# Tuning a minibinder against a copper A binding domain

The target is a cytochrome oxidase subunit II copper A binding domain-containing protein from Alicyclobacillus: MPRGGTWLALAGAAVLSAGCGAQGGGGTPADQVPKDAQVVHVTATDWKWQLDRTSVQAGRPVDFVVQSKEGTHGFSIVGTNISQAVTAGDAPVHVVWTPEHPGRYVIRCDIFCGAGHDDMFTSITVTP

The starting design is a 68-residue minibinder: MPPLTPEEEEKFARLFRQYVREEGKEDEDSFAQYLVRRLPDEETDRLLPEMNRMFREHPGYLERLARQ

In silico complex, binder last:
């Protein structure tokens, strides 16, 4: 790559905003996730949300890496516009969120997923 | 999941009418946000499953309730 072009062409990595086609499941392409994001791995089973951390800081991006091991579930955060389907067997989906206000946020399932659907909740704490 | 008592059901219905009156909205996600914002965590934990069940099992019921 030309010298200036190389640095812009790491923008070629931006080509792989390959992500432009790889939005299977409707999330954020992995190469467009902010590098400083607070990563939270989220696993759906029948009928639980399992998170690998229970708190994040307000004002900084969060990267929810959401997958299902069983069934199809809707990852949703009450009080936000976040809603993302995840299906067992699909690649994990990145859901990027920057919470502005501290507090408890409830994560629920918004797609009917069977017998445990109505009780399928967890929460994450947003700290100052 | 234990069922709500009649008193809890009346409170749930009253909260939904109040929510519609105050917010001008009738949708499930907005109602869930309303509950989380106004009630203690333990009370929202008890009511959110009921909300999910009512929206799923009785489509249109909450909208009809709001018109009363």
């Amino acid at each position: 790559m030309p010298r200036g072009g190389t640095w812009l062409a790491l923008a070629g990595a931006a080509v792989l905003s390959a992500g432009c086609g790889a939005q299977g499941g409707g999330g954020t392409p992995a190469d467009q996730v902010p590098k400083d994001a607070q990563v939270v791995h989220v696993t759906a089973t029948d009928w639980k949300w399992q998170l690998d951390r229970t708190s994040v800081q307000a004002g900084r991006p969060v990267d929810f890496v959401v997958q299902s091991k069983e069934g199809t579930h809707g990852f949703s955060i009450v009080g936000t516009n976040i809603s993302q389907a995840v299906t067992a067997g699909d690649a994990p989906v990145h859901v990027v969120w920057t919470p502005e206000h501290p507090g408890r946020y409830v994560i629920r399932c918004d797609i009917f997923c069977g017998a445990g659907h109505d009780d399928m909740f967890t929460s994450i704490t947003v700290t100052p | 999941m234990p069922p709500l008592t009649p008193e809890e059901e009346e409170k749930f219905a009253r909260l939904f009418r109040q929510y519609v009156r105050e917010e001008g909205k009738e949708d499930e996600d907005s109602f869930a946000q309303y509950l989380v914002r106004r009630l203690p965590d333990e009370e929202t934990d008890r009511l959110l499953p009921e909300m999910n069940r009512m929206f799923r099992e009785h489509p249109g019921y909450l909208e009809r309730l709001a018109r009363q």

The target's site combines nonpolar and charged side chains. Its strands present V106 and F121 alongside the positive R104 and R108, its loops supply V78, G79 and F112, and a helical stretch carries H117, D118 and D119. The binder meets this surface with helices 2 and 3.

All structures here are computed models, and the binding outcomes are predictions drawn from them, not measurements. Each mutant is made from, and compared with, the current lead, meaning the best design so far.

## 1. Q33L

How would you describe the impact of Q33L on binding?

Negative, by prediction, so the change is dropped. In the starting design, Q33 on helix 2 rests against the target's G79. Leucine replaces its polar amide with a nonpolar branch, but the mutant cannot be placed reliably on the target, leaving the cause unclear.

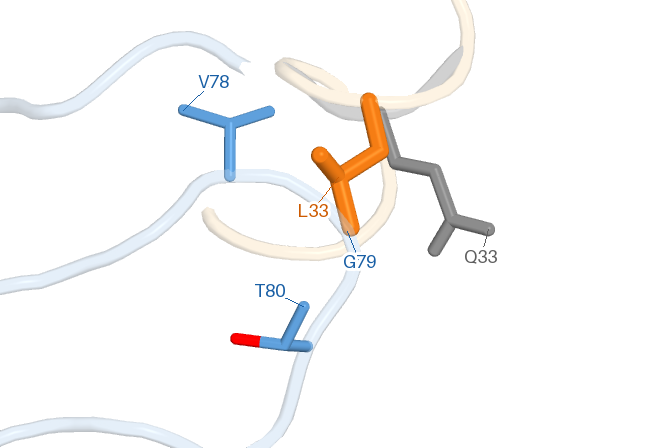
Q33L is overlaid on the earlier pose, with the old side chain gray, the new one orange, and target residues V78, G79 and T80 blue. Throughout, dashed lines are the polar contacts of just the one model drawn; some don't hold up in repeat predictions, and the text doesn't count them.

## 2. R37E

What is the verdict on R37E: tighter, looser or the same binding?

About the same, as modelled, and the starting design remains the current lead. R37 on binder helix 2 has no stable partner on the target, and glutamate only grazes target T6. The binder shifts and its E28 settles against target R108, without a clear net benefit.

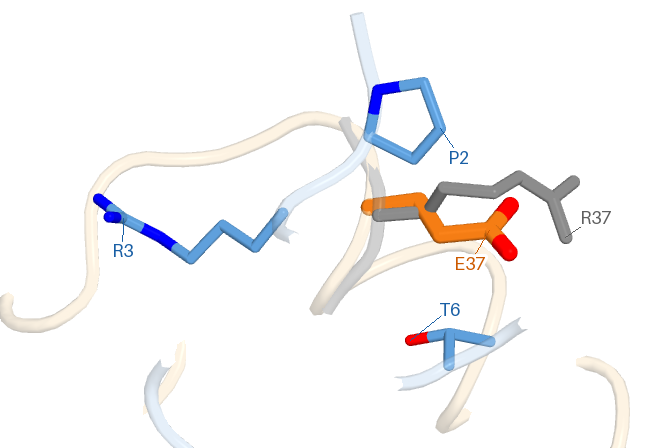
R37E is shown in the new pose near target P2, R3 and T6.

## 3. R53N

What does R53N do to affinity for the target?

It lowers predicted affinity and is not kept. R53 on binder helix 3 just brushes target D118, yet with asparagine no dependable complex emerges. Losing a positive charge near that aspartate may matter more than the light contact suggests.

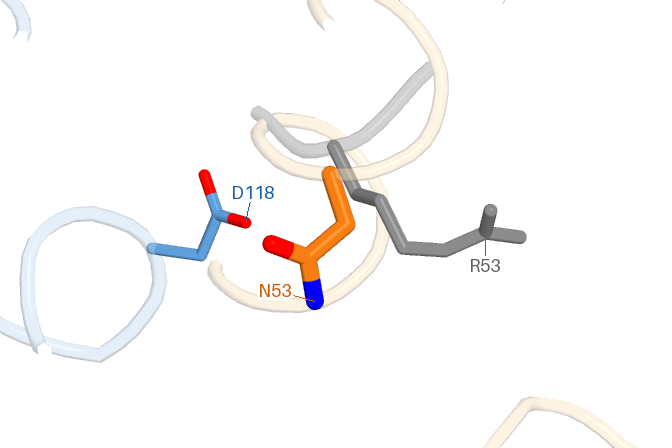
R53N is overlaid on the earlier pose beside target D118.

## 4. V36M, D41W and D45Y

Are V36M, D41W and D45Y together enhancing, neutral or detrimental for affinity?

Detrimental, in the prediction, and all three are discarded. The binder's D41 and D45 both form salt bridges with target R104, while its V36 lightly touches target V78, R104 and V106. The bulkier mutant has no clear placement. Removing both acids is a plausible cause, though the changes are not separated here.

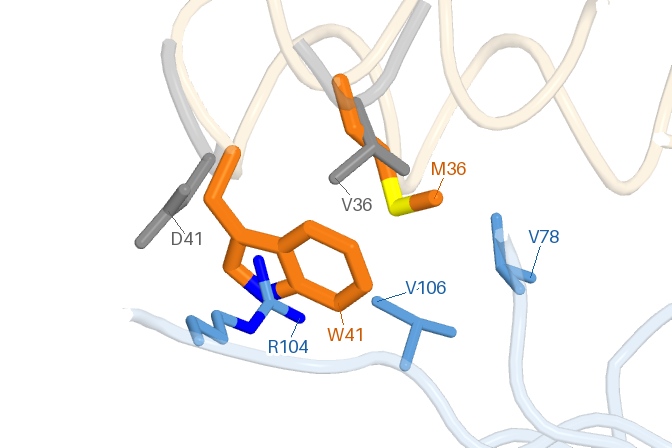
D41W and V36M are overlaid on the earlier pose near target V78, R104 and V106.

## 5. D41W

What is D41W alone likely to do to binding?

It is expected to diminish binding, so aspartate stays. Binder D41 both lies against target R104 and pairs with its charge. Tryptophan can stack on arginine in principle, but this mutant finds no convincing position, suggesting that an aromatic ring cannot replace the salt bridge here.

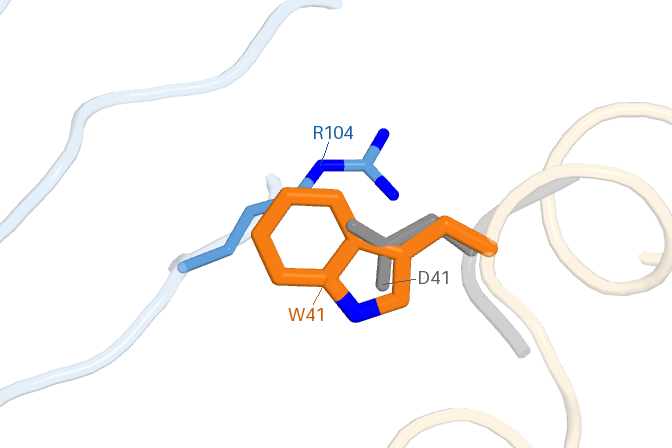
D41W is overlaid on the earlier pose beside target R104.

## 6. D29E, A32L and D41W

Do D29E, A32L and D41W confer improved recognition of the target?

No, predicted recognition worsens, and the current lead stands. Binder D29 forms a salt bridge with target R108, and binder A32 sits against target V78. Both side chains grow, and the binding arrangement becomes uncertain. Since D41W is unfavorable by itself, the other two changes cannot be judged.

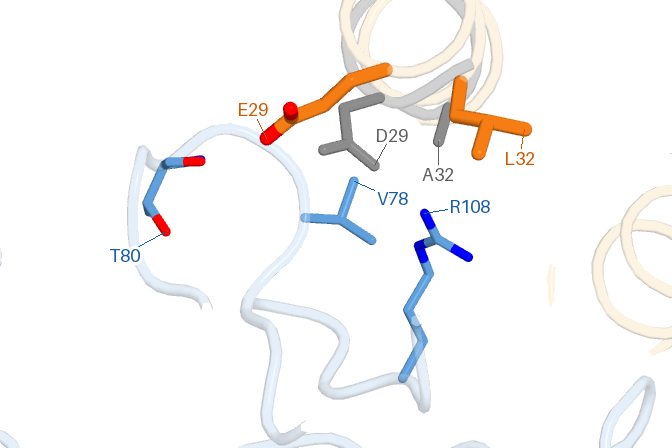
D29E and A32L are overlaid on the earlier pose near target V78, T80 and R108.

## 7. P49I

How would you describe the impact of P49I on binding?

Negative, as computed, so proline is retained. P49 on binder helix 3 lies against target F121. Isoleucine is also nonpolar, yet yields no trustworthy complex. Proline's compact ring may suit the aromatic surface, or its backbone constraint may help shape the helix.

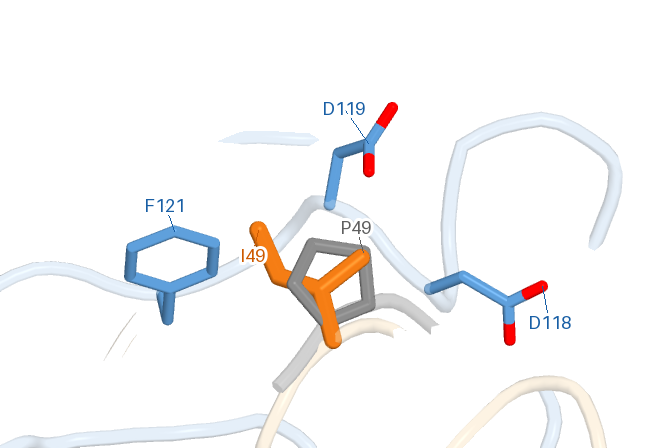
P49I is shown with target D118, D119 and F121.

## 8. D41Q

Is binding tighter, looser or the same with D41Q?

Looser, by prediction, and the change is set aside. Glutamine can hydrogen-bond but cannot reproduce binder D41's salt bridge to target R104, and the mutant's placement is unresolved. With both an amide and an aromatic ring faring worse, the negative charge probably matters.

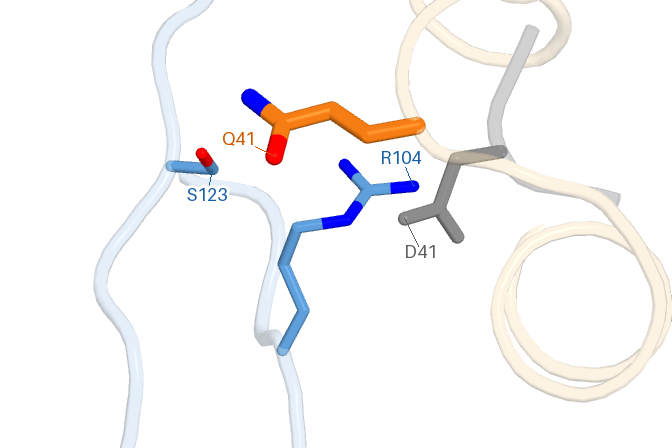
D41Q is shown with target R104 and S123.

## 9. R37E, N52F and G60E

What do R37E, N52F and G60E do to affinity?

They raise predicted affinity greatly, and this mutant becomes the current lead. Binder N52 hydrogen-bonds to target R108 and touches D118. Phenylalanine gives up that bond but lies against target R108, D118 and F121. Elsewhere, binder Q33 eases away from target G79.

Binder positions 37 and 60 make no lasting target contact before or after, and R37E alone made little difference. The ring's broader packing is therefore the likeliest explanation, although no mutant isolates N52F.

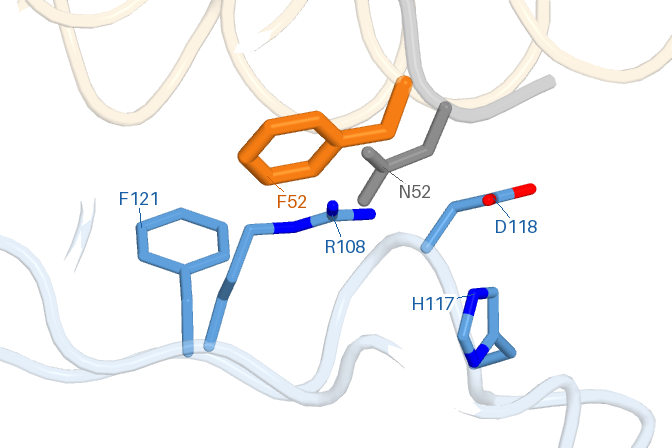
N52F is shown with target R108, H117, D118 and F121.

## 10. D29N, Q33D and V36Q

How would you classify D29N, Q33D and V36Q: enhancing, neutral or detrimental?

Strongly detrimental to predicted affinity, so none is kept. In the current lead, D29 rests on target V78, binder Q33 skims target V78 and G79, and binder V36 leans on target R104. The mutant has no well-defined placement. Moving a negative charge along helix 2 and making position 36 polar could each disturb this packing.

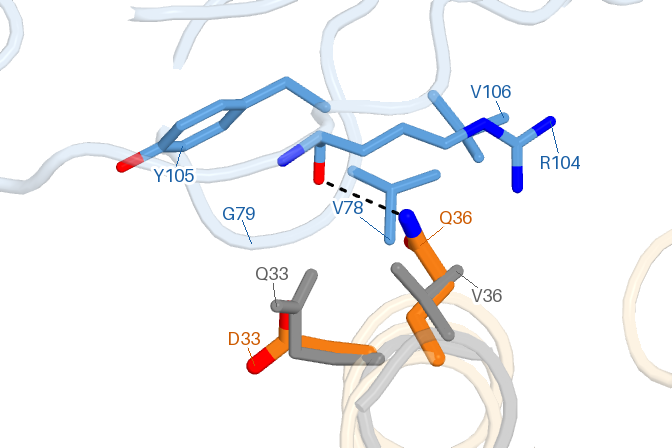
V36Q and Q33D are shown with target V78, G79, R104, Y105 and V106.

## 11. E42A

What is E42A likely to do to binding?

Little or nothing, according to the prediction, and the current lead stays. Neither glutamate nor alanine at binder position 42 holds a target contact. Unlike its neighbor D41, this acid appears dispensable.

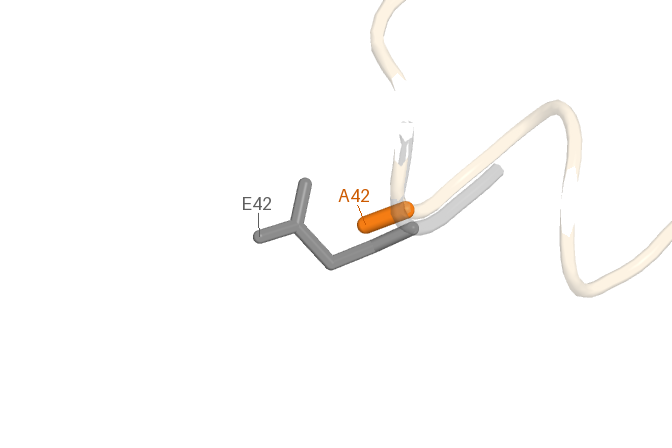
E42A is shown with no target residue close enough to draw.

## 12. M54L

Does M54L confer improved recognition of the target?

Yes, predicted recognition improves, and the change is carried forward. Neither side chain at this position on binder helix 3 steadily touches the target, so contacts do not explain the gain. The less flexible leucine might help the binder's own packing.

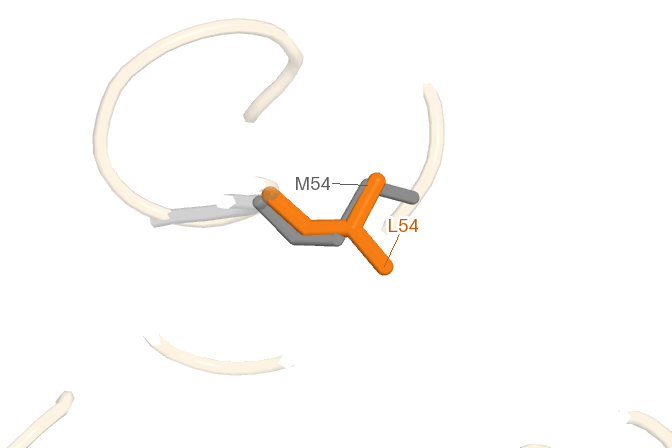
M54L is shown with no target residue in drawing range.

## 13. Q33L

How would you describe the impact of Q33L on the current lead's binding?

Positive, as modelled, and leucine is adopted. Where binder Q33 only skims target V78 and G79, leucine fits against both, plausibly a good match for a valine and a glycine's exposed backbone. The same change set back the starting design, so its value appears to depend on the changes adopted since.

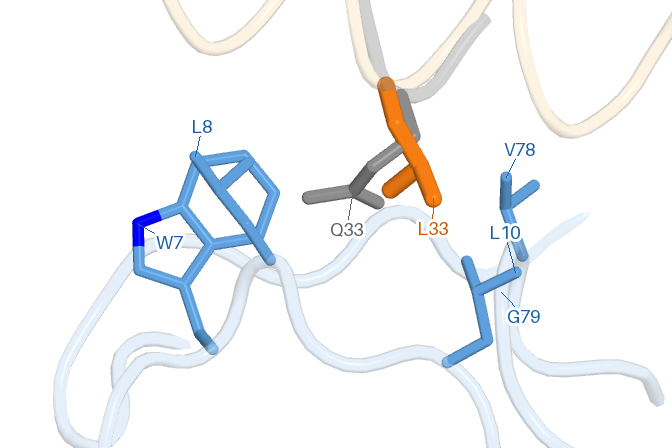
Q33L is shown with target W7, L8, L10, V78 and G79.

## 14. E26V, M51A and H58D

What is the verdict on E26V, M51A and H58D: tighter, looser or the same?

Tighter, by prediction, and all three join the current lead. Binder positions 26 and 58 lie in loops and 51 in helix 3, and none engages the target consistently before or after. The benefit may be indirect and cannot be assigned to one change.

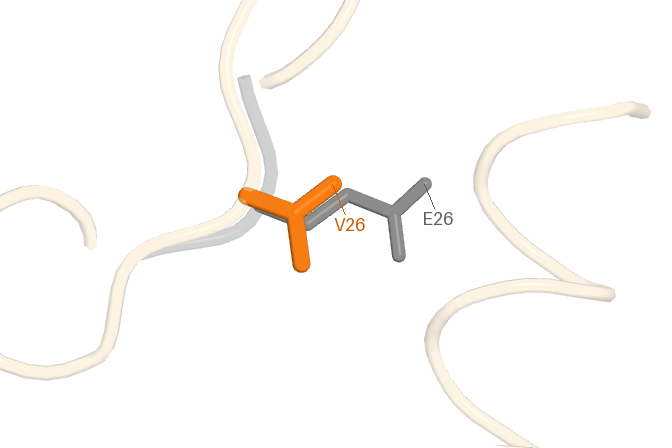
E26V is shown with no target residue near enough to include.

## 15. L33F, D41P and P49D

What do L33F, D41P and P49D do to affinity?

They lower predicted affinity sharply and are rejected. No reliable complex emerges, and each change is a possible cause. L33F enlarges the side chain facing target V78 and G79. D41P removes a salt bridge to target R104 and puts proline in a helix. P49D replaces a ring resting on target D118, D119 and F121 with an acid that those aspartates could repel.

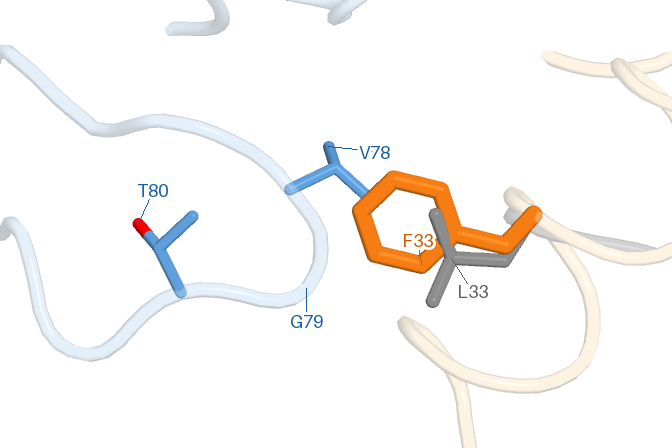
L33F is overlaid on the earlier pose near target V78, G79 and T80.

## 16. D29V, L33Q and L48M

Are D29V, L33Q and L48M enhancing, neutral or detrimental for affinity?

Strongly detrimental, as computed, and the current lead stands. Binder D29 touches target V78 and hydrogen-bonds to the backbone of G79, which valine's side chain cannot do. The binder's new V29 and Q33 only graze that loop, losing the packing of D29 and L33. Binder L48 spans target V106 and F121, whereas methionine keeps only F121. All three losses may contribute.

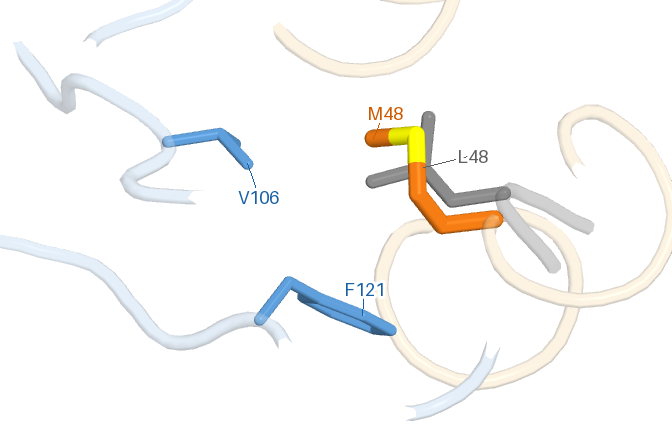
L48M is shown with target V106 and F121.

## What does this target want from a binder?

The best design is mutant 14, predicted to bind far better than the start. It carries E26V, Q33L, R37E, M51A, N52F, M54L, H58D and G60E.

Its sequence is: MPPLTPEEEEKFARLFRQYVREEGKVDEDSFALYLVERLPDEETDRLLPEAFRLFREDPEYLERLARQ

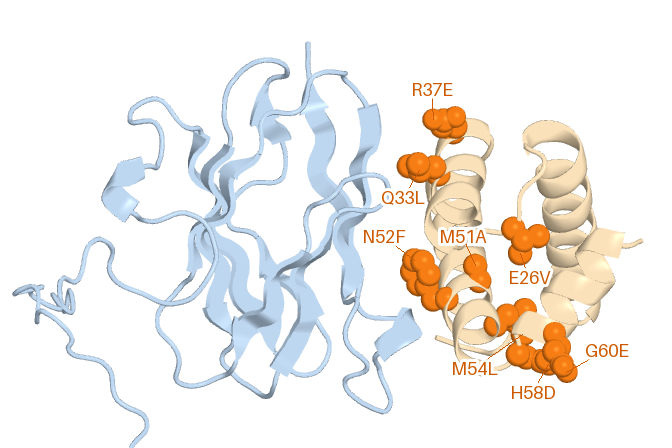
The whole final complex shows the target in pale blue, the binder in pale orange, and side chains that differ from the start as orange spheres.

The predictions favor nonpolar packing flanked by complementary charges. On binder helix 3, L48, the compact P49 and the aromatic F52 gather around target F121. The binder's acidic D41 and D45 pair with target R104, while its basic R53 and R56 meet target D118, with R56 also lying against target F112 and H117. On helix 2, E28 pairs with target R108, and the binder's D29 and L33 hold the target's V78–G79 loop, though leucine helps only in the later background.

The predictions argue against removing the acid at binder position 41, replacing P49, or trading R53 for asparagine. Combined changes that disturb the helix 2 contacts also fare poorly. Positions without direct contact, such as binder residue 54, can still improve predicted binding, and a rejected change can merit another try once the rest of the design has changed.